# Editing a minibinder against an NTF2 domain

The target, an NTF2 domain-containing protein from Gouania willdenowi: MMEKPSAQVAGRAFVRHYYTVLYKEPENLHSFYGKDSLYIHGGLVSNGRSEIQKRVTELSLRDCNTRIRHMDAHFTLSEGIVVQVMGEQSNNMQPMRRFMQTFFLAPEGTAANKFYIHNNMFTYQDEICFSHNFT

The starting minibinder, 94 residues long: NIMTKEEAEKILDEYYAERKSGENEEEIKKKLNKILKKEFKEIKKEAEDSLSDEDKELLAYAYSQLESGDPSLGELLEIFEILVELVEEYEEKQ

Predicted complex (target, then binder):
């Protein structure tokens, strides 16, 4: 009988696998997503596995090393998990850049402990424009 | 002996490379299963008292996944990735 993990443990295991696949097999990253999933990278939206596969190729993701500095995960509606990751990531031997990525994980079928990314959002922190309207 | 993080990462790299060939999947699964059972038992024996409560839960989760039915090669690699993380945490505490 499978033991049901906490959201933190399940999220931690999922995210570790996600970044390992990103490093070793970026061409298969789209397999984490469903047909109606959104992949949002720097504000650019890709919908569904085919568009996501194309976007990963367009981003030229190669040898992405990810250092997770912080991760929180919590159960949410419909037995989903929200995971927030903050850390540093390099692409194609470039210097590490600070990033945030939020994953909205949904159950895959009826199996406990099997999830897919319903949506996620990735942003490099150095690409964020900050403006004050009331200073 | 608990394997080092460097040894674990090297083994993980090798199995991801073997997976891409598409051949010998059942042989690879058998090897991974054997290594995983041995190493998780070793961590439980030598390191459990130094693991955080979350790491203990992660170890229990990984073992339950390993014992579930007939894990796919991909699932066994996911479990191996948990091994890498636990070894890393253990080394950082030493």
């Amino acid at each position: 009988m499978m033991e049901k993990p906490s959201a933190q443990v399940a999220g931690r295991a999922f995210v570790r696998h996600y970044y390992t696949v990103l490093y070793k097999e970026p061409e298969n990253l789209h397999s984490f997503y469903g047909k109606d999933s959104l992949y949002i990278h720097g504000g650019l939206v890709s919908n569904g596995r085919s568009e996501i596969q194309k976007r990963v190729t367009e981003l030229s993701l190669r040898d992405c090393n990810t250092r997770i500095r912080h991760m929180d995960a919590h159960f949410t509606l419909s037995e989903g998990i929200v995971v927030q990751v903050m850390g540093e990531q390099s692409n194609n031997m470039q210097p590490m850049r600070r990033f945030m990525q939020t994953f909205f994980l949904a159950p895959e079928g009826t199996a406990a402990n099997k999830f897919y990314i319903h949506n996620n959002m990735f942003t490099y922190q150095d690409e964020i424009c900050f403006s004050h309207n009331f200073t | 002996n608990i394997m080092t993080k460097e040894e674990a990462e090297k083994i993980l790299d090798e199995y991801y490379a073997e997976r891409k060939s598409g051949e010998n999947e059942e042989e690879i699964k058998k090897k991974l299963n054997k290594i995983l059972k041995k190493e998780f038992k070793e961590i439980k024996k030598e390191a459990e008292d130094s693991l955080s409560d979350e790491d203990k839960e992660l170890l229990a989760y990984a073992y339950s996944q390993l014992e579930s039915g007939d894990p796919s090669l991909g699932e066994l690699l996911e479990i191996f990735e948990i091994l890498v993380e636990l070894v890393e945490e253990y080394e950082e505490k030493q």

The site lay along a helical stretch of the target, from Q8 to K24, and its neighboring loops. Binder helix 1 met target T20, K24 and E25. Helix 3 ran past target S6, V9, R12 and N113, while helix 4 faced R12, A13, R16, H17 and K114.

All structures and effects described here were computed rather than measured. Each design was made from the best one so far, the incumbent, and compared with it.

## E57I

E57I was predicted to be strongly unfavorable. Binder E57 had hydrogen-bonded to target S6, including its backbone, and rested against V9. Isoleucine cannot make those side-chain bonds, which may explain why the model found no reliable way to dock this design. The starting sequence remained the incumbent.

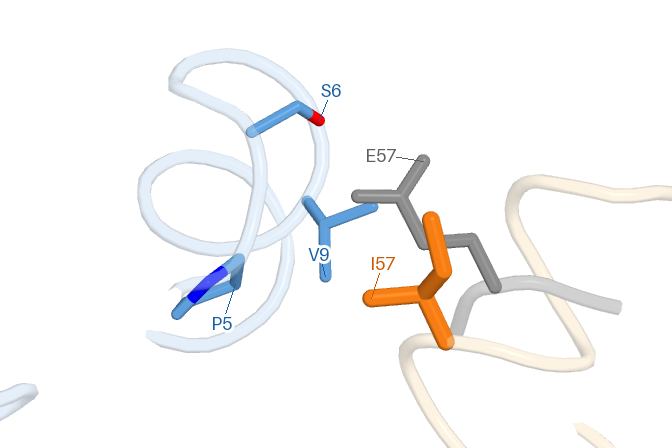
E57I near target P5, S6 and V9, with the old side chain gray, the new one orange and target residues blue. These views use one predicted model apiece and draw its polar contacts as dashes; the discussion ignores those that don't recur across predictions.

## E54Q/A60P/E75D/E81L

The predicted binding outlook for E54Q/A60P/E75D/E81L was neutral. Binder Q54 lost the salt bridge to target R12, D75 preserved the one to K114, and position 60 stayed out of steady contact. L81 gave up a hydrogen bond to target H17 but lay against R16, H17 and T20. Gains and losses may have canceled, and the edits were dropped.

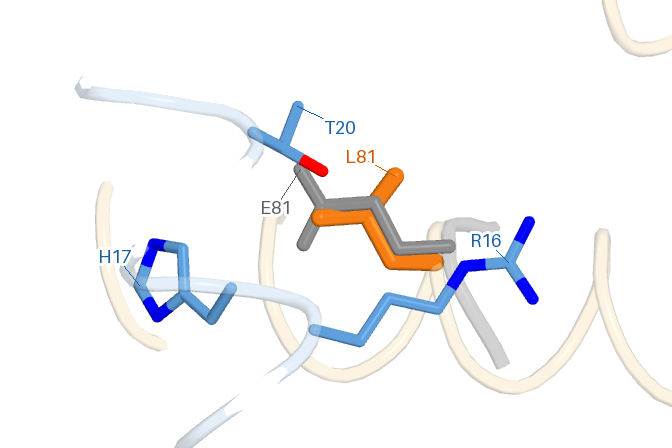
E81L beside target R16, H17 and T20.

## Y16N/E54Y/A60H/Q65L

The Y16N/E54Y/A60H/Q65L mutant looked like a large step backward in the model, and it was discarded. Binder Y16 had covered target T20, K24 and E25, and E54 had paired with R12, whereas A60 and Q65 had made little or no contact. Removing a ring and a charge could both have hurt, but no trustworthy complex emerged to separate the causes.

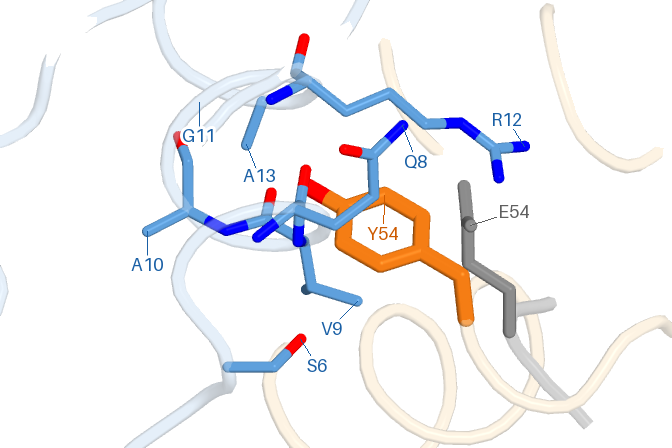
E54Y, laid onto the incumbent's pose, near target Q8, V9 and R12.

## S64N

After S64N, the modelled interface was about as stable as before. Binder S64 had grazed target E3, and the longer asparagine leaned on M2 instead. This contact near the target's N terminus apparently added little, so serine stayed.

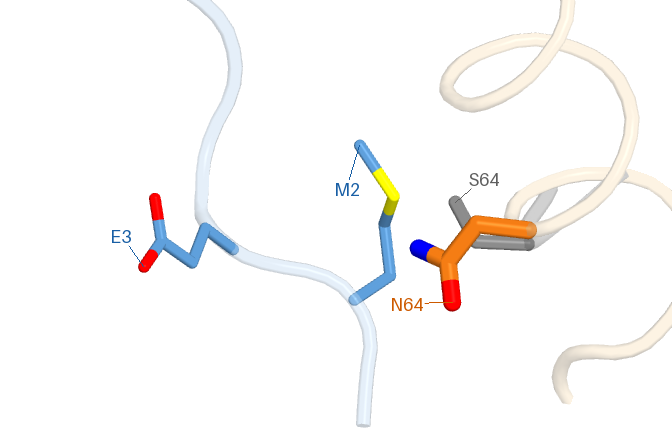
S64N beside target M2 and E3.

## Q65R

Q65R was predicted to be favorable, and it gave a new incumbent. Binder Q65 had brushed target M2 and N113, and arginine made only glancing contact with N113. Elsewhere, the backbone of binder E81 gained a hydrogen bond to target R16. These small changes did not clearly explain the improvement.

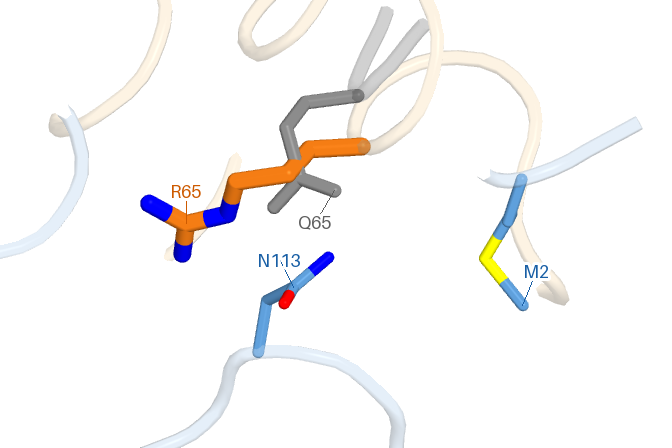
Q65R beside target M2 and N113.

## D55K/Y61L/R65S/E81Y

For D55K/Y61L/R65S/E81Y, the computed binding outlook was strongly negative, with no dependable pose. D55K put a positive charge where the binder had paired with target R12. Y61L removed a ring that spanned target P5, V9, A10, A13 and N113. R65S undid the recent gain, and E81Y replaced a hydrogen-bond partner of target H17. Any of these could have contributed, and none was kept.

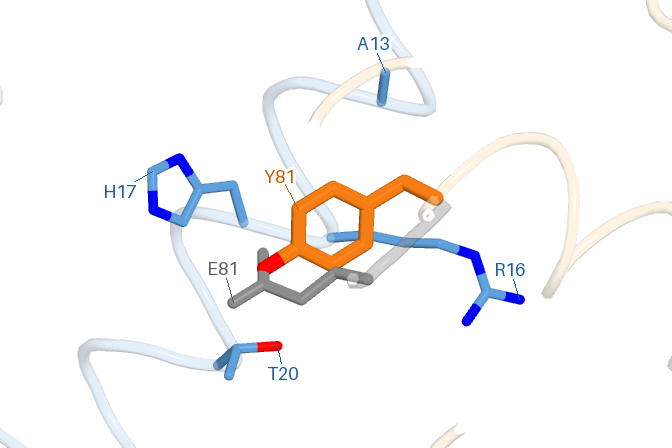
E81Y among target A13, R16, H17 and T20.

## E89L

The E89L mutant looked like a wash in the prediction. Both glutamate and leucine only skimmed target R12, suggesting that binder position 89 lay at the rim of the site. Neighboring E88 lost its salt bridge to target R16 without evident cost. The incumbent stood.

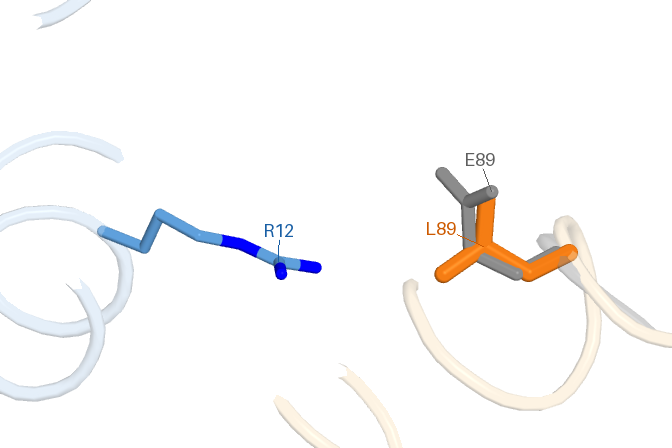
E89L near target R12.

## E78F

The modelled interface was more stable after E78F, which joined Q65R in the incumbent. Binder E78 had lain against target H17, while phenylalanine covered both H17 and A13. A ring plausibly suited this patch because it could bury an alanine methyl group and a histidine face without burying a charge. Binder S64 and R65 also gained hydrogen bonds to target N113.

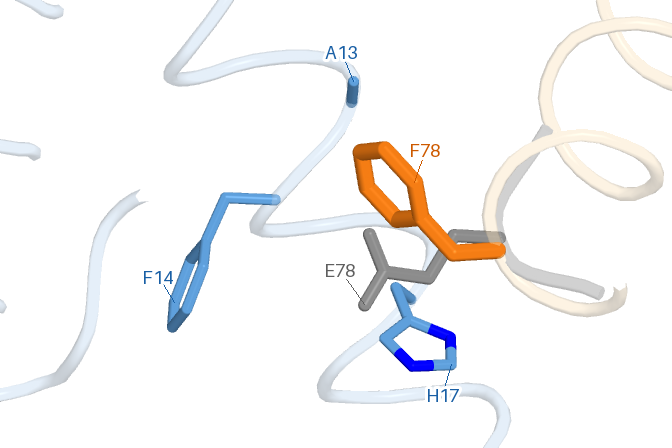
E78F beside target A13, F14 and H17.

## Y16D/R19H/Y61F/G74N

Y16D/R19H/Y61F/G74N was computed to be very unfavorable and yielded no convincing complex. Y16D placed an acid near target E25, just as R19H removed the arginine that had paired with it. Y61F kept the ring but lacked the hydroxyl, the likely donor to the backbone of target N113. Binder G74 had scarcely reached target H17. The blame could not be divided, and all the edits were dropped.

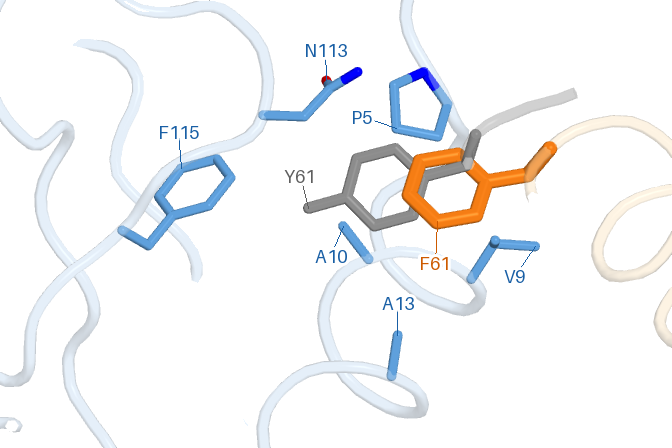
Y61F among target P5, V9, A10, A13, N113 and F115.

## S68Q

The binding outlook for S68Q was modelled as neutral. In the binder loop before helix 4, serine had rested on target M2, whereas glutamine hydrogen-bonded to N113. Trading one contact for another brought no clear benefit, and the incumbent was unchanged.

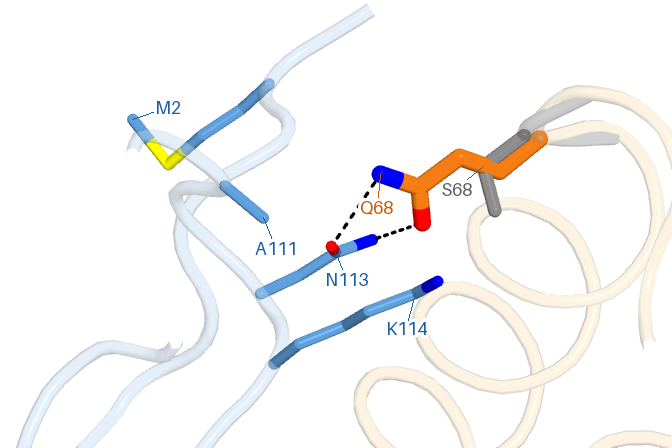
S68Q near target M2, N113 and K114.

## Y16N/E54Q/I82M/E89Y

In the prediction, the Y16N/E54Q/I82M/E89Y mutant looked like a major setback, with no credible docking, and it was set aside. Binder I82 had sat on target A13, and E89 had been peripheral. E54Q removed the charge facing target R12, but had been tolerated in an earlier combination. Suspicion fell more on Y16N, since every design lacking the binder's Y16 ring had fared badly, although always alongside other edits.

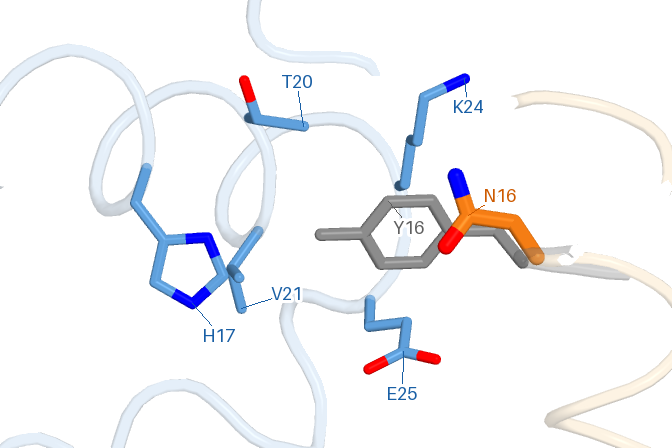
Y16N, laid onto the incumbent's pose, near target T20, K24 and E25.

## E85R

After E85R, the predicted interface was less stable. Binder E85 had formed salt bridges with target R12 and R16. Arginine erased them and brought its own positive charge close to R16, so repulsion was a reasonable explanation. Binder D55 also lost its bridge to target R12. The incumbent kept its acid.

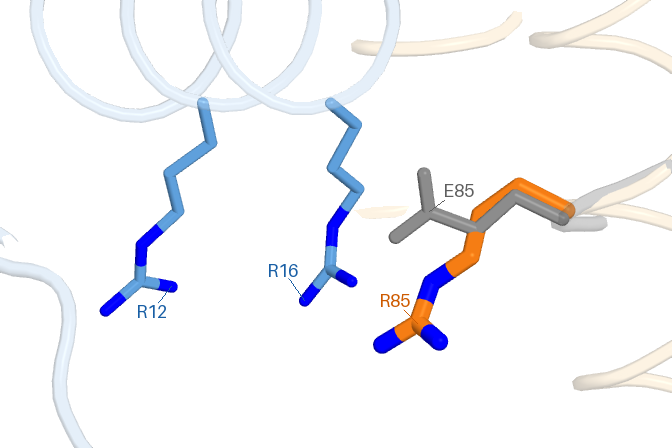
E85R facing target R12 and R16.

## Y61S/R65N/E81Y/E89Q

Y61S/R65N/E81Y/E89Q was predicted to be unfavorable, and the binder shifted on the target. S61 hydrogen-bonded to target N113 but lost the tyrosine's broad packing, while N65 hardly reached N113 and K114. Y81 lay against target A13, R16 and H17 and bonded to T20, and Q89 made no lasting contact. Helix 1 also lost contacts with target K24. The smaller helix 3 side chains may have loosened the fit, but no edit was isolated and none was retained.

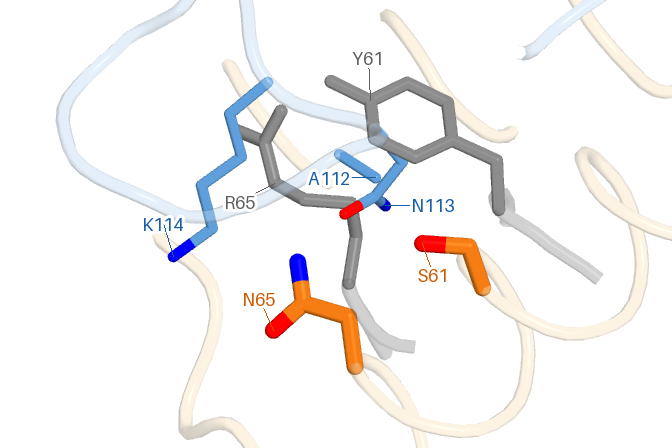
Y61S and R65N near target A112, N113 and K114, with the old binder laid onto the new pose.

## S68Q/G74S/E81L/E85D

The computed binding outlook for S68Q/G74S/E81L/E85D was positive, and the whole set entered the incumbent. Binder Q68 touched target M2 and hydrogen-bonded to N113, while S74, like glycine, only grazed H17. L81 traded hydrogen bonds for packing across target R16, H17 and T20, and binder L77 now reached H17. The shorter D85 preserved the salt bridges to target R12 and R16. S68Q had been neutral alone, and no single edit could be given the credit.

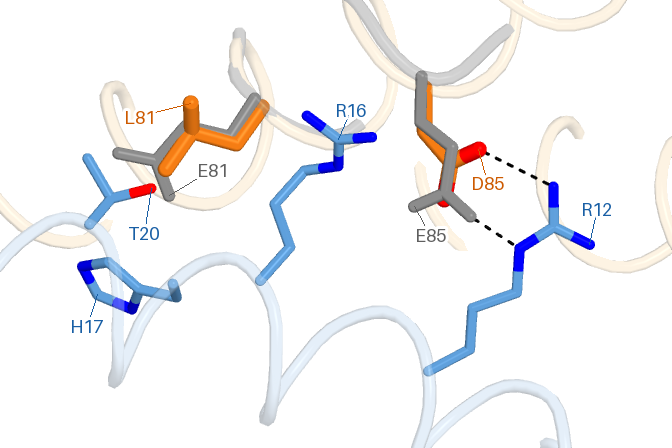
E81L and E85D beside target R12, R16, H17 and T20.

## E89R

The E89R mutant looked about even with the incumbent in the model and was not adopted. Glutamate had only brushed target R12, and arginine placed a like charge near R12 and R16. Unlike binder position 85, this one had no salt bridge to lose, and its charge could perhaps escape into solvent.

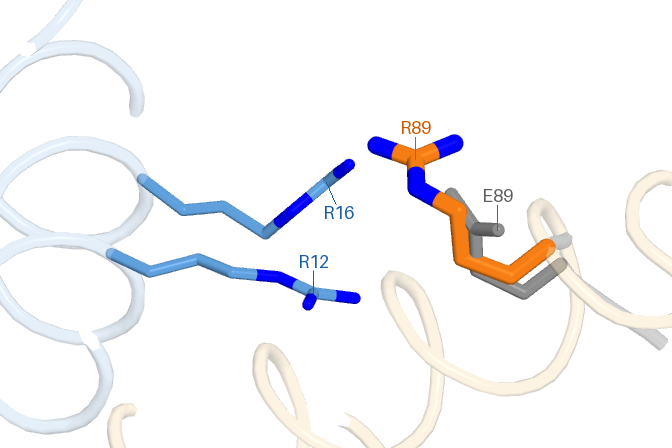
E89R near target R12 and R16.

## L12D

The interface after L12D was predicted to be far less stable, so leucine stayed. Binder L12 had packed against target K24, and aspartate formed a salt bridge with it instead. Meanwhile, binder Y16 lost its hydrogen bond to target E25, and L77 left H17. Lysine has a long hydrocarbon stem, and covering it may have mattered more than pairing with its charge. Leucine may also have helped hold helix 1 in place.

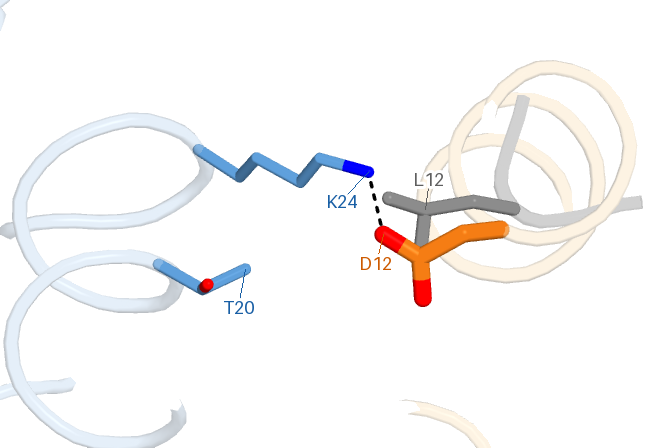
L12D beside target T20 and K24.

## L81E

L81E had no clear predicted effect, and the incumbent kept leucine. The restored binder glutamate lay against the same target residues, R16, H17 and T20, and regained its hydrogen bond to H17, while binder L77 lost contact there. This reversion suggested that the earlier joint gain had not depended on E81L.

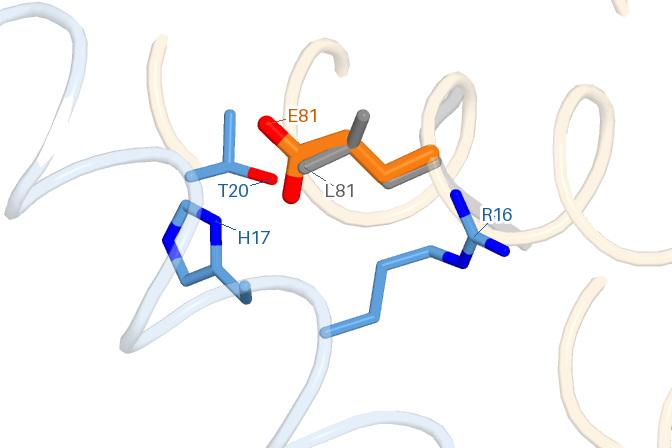
L81E beside target R16, H17 and T20.

## The final design

The best design overall carried Q65R/S68Q/G74S/E78F/E81L/E85D. Its predicted binding was far better than that of the start, and its interface was modelled with confidence.

Its sequence: NIMTKEEAEKILDEYYAERKSGENEEEIKKKLNKILKKEFKEIKKEAEDSLSDEDKELLAYAYSRLEQGDPSLSELLFIFLILVDLVEEYEEKQ

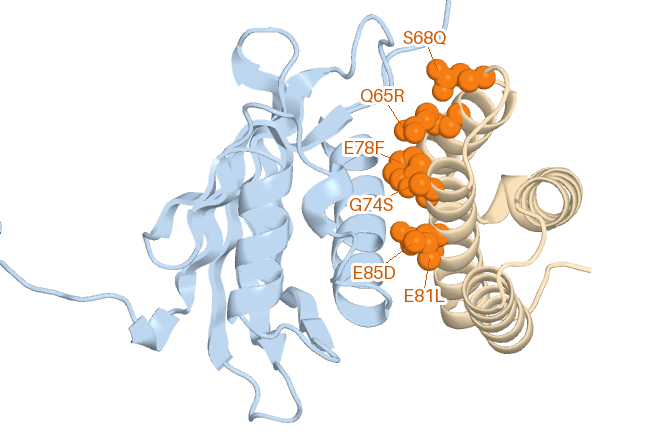
The final complex, with the target pale blue, the binder pale orange and side chains that differ from the start as orange spheres.

## What this target wants from a binder

The predictions favored acids facing target R12 and R16. Binder position 85 gave the clearest evidence: glutamate or aspartate served there, while arginine hurt. E54, D55 and E88 completed this acidic patch, whereas position 89 tolerated leucine or arginine.

Nearby, the predictions favored nonpolar cover for target A13 and H17, supplied by binder F78 and flanked by L77 and I82. Position 81 accepted leucine or glutamate.

On helix 3, they favored glutamate at 57, bonding to target S6, and arginine at 65, beside N113. Binder Y61 spanned target P5, V9, A13 and N113 and seemed worth keeping, though it was never changed alone. On helix 1, they favored leucine at 12 against target K24 and, less certainly, Y16 and R19 beside target E25.

The changes to avoid, by these predictions, were isoleucine in place of the polar anchor at binder position 57, a positive charge at 85, and an acid in place of leucine at 12, even one that made a new salt bridge.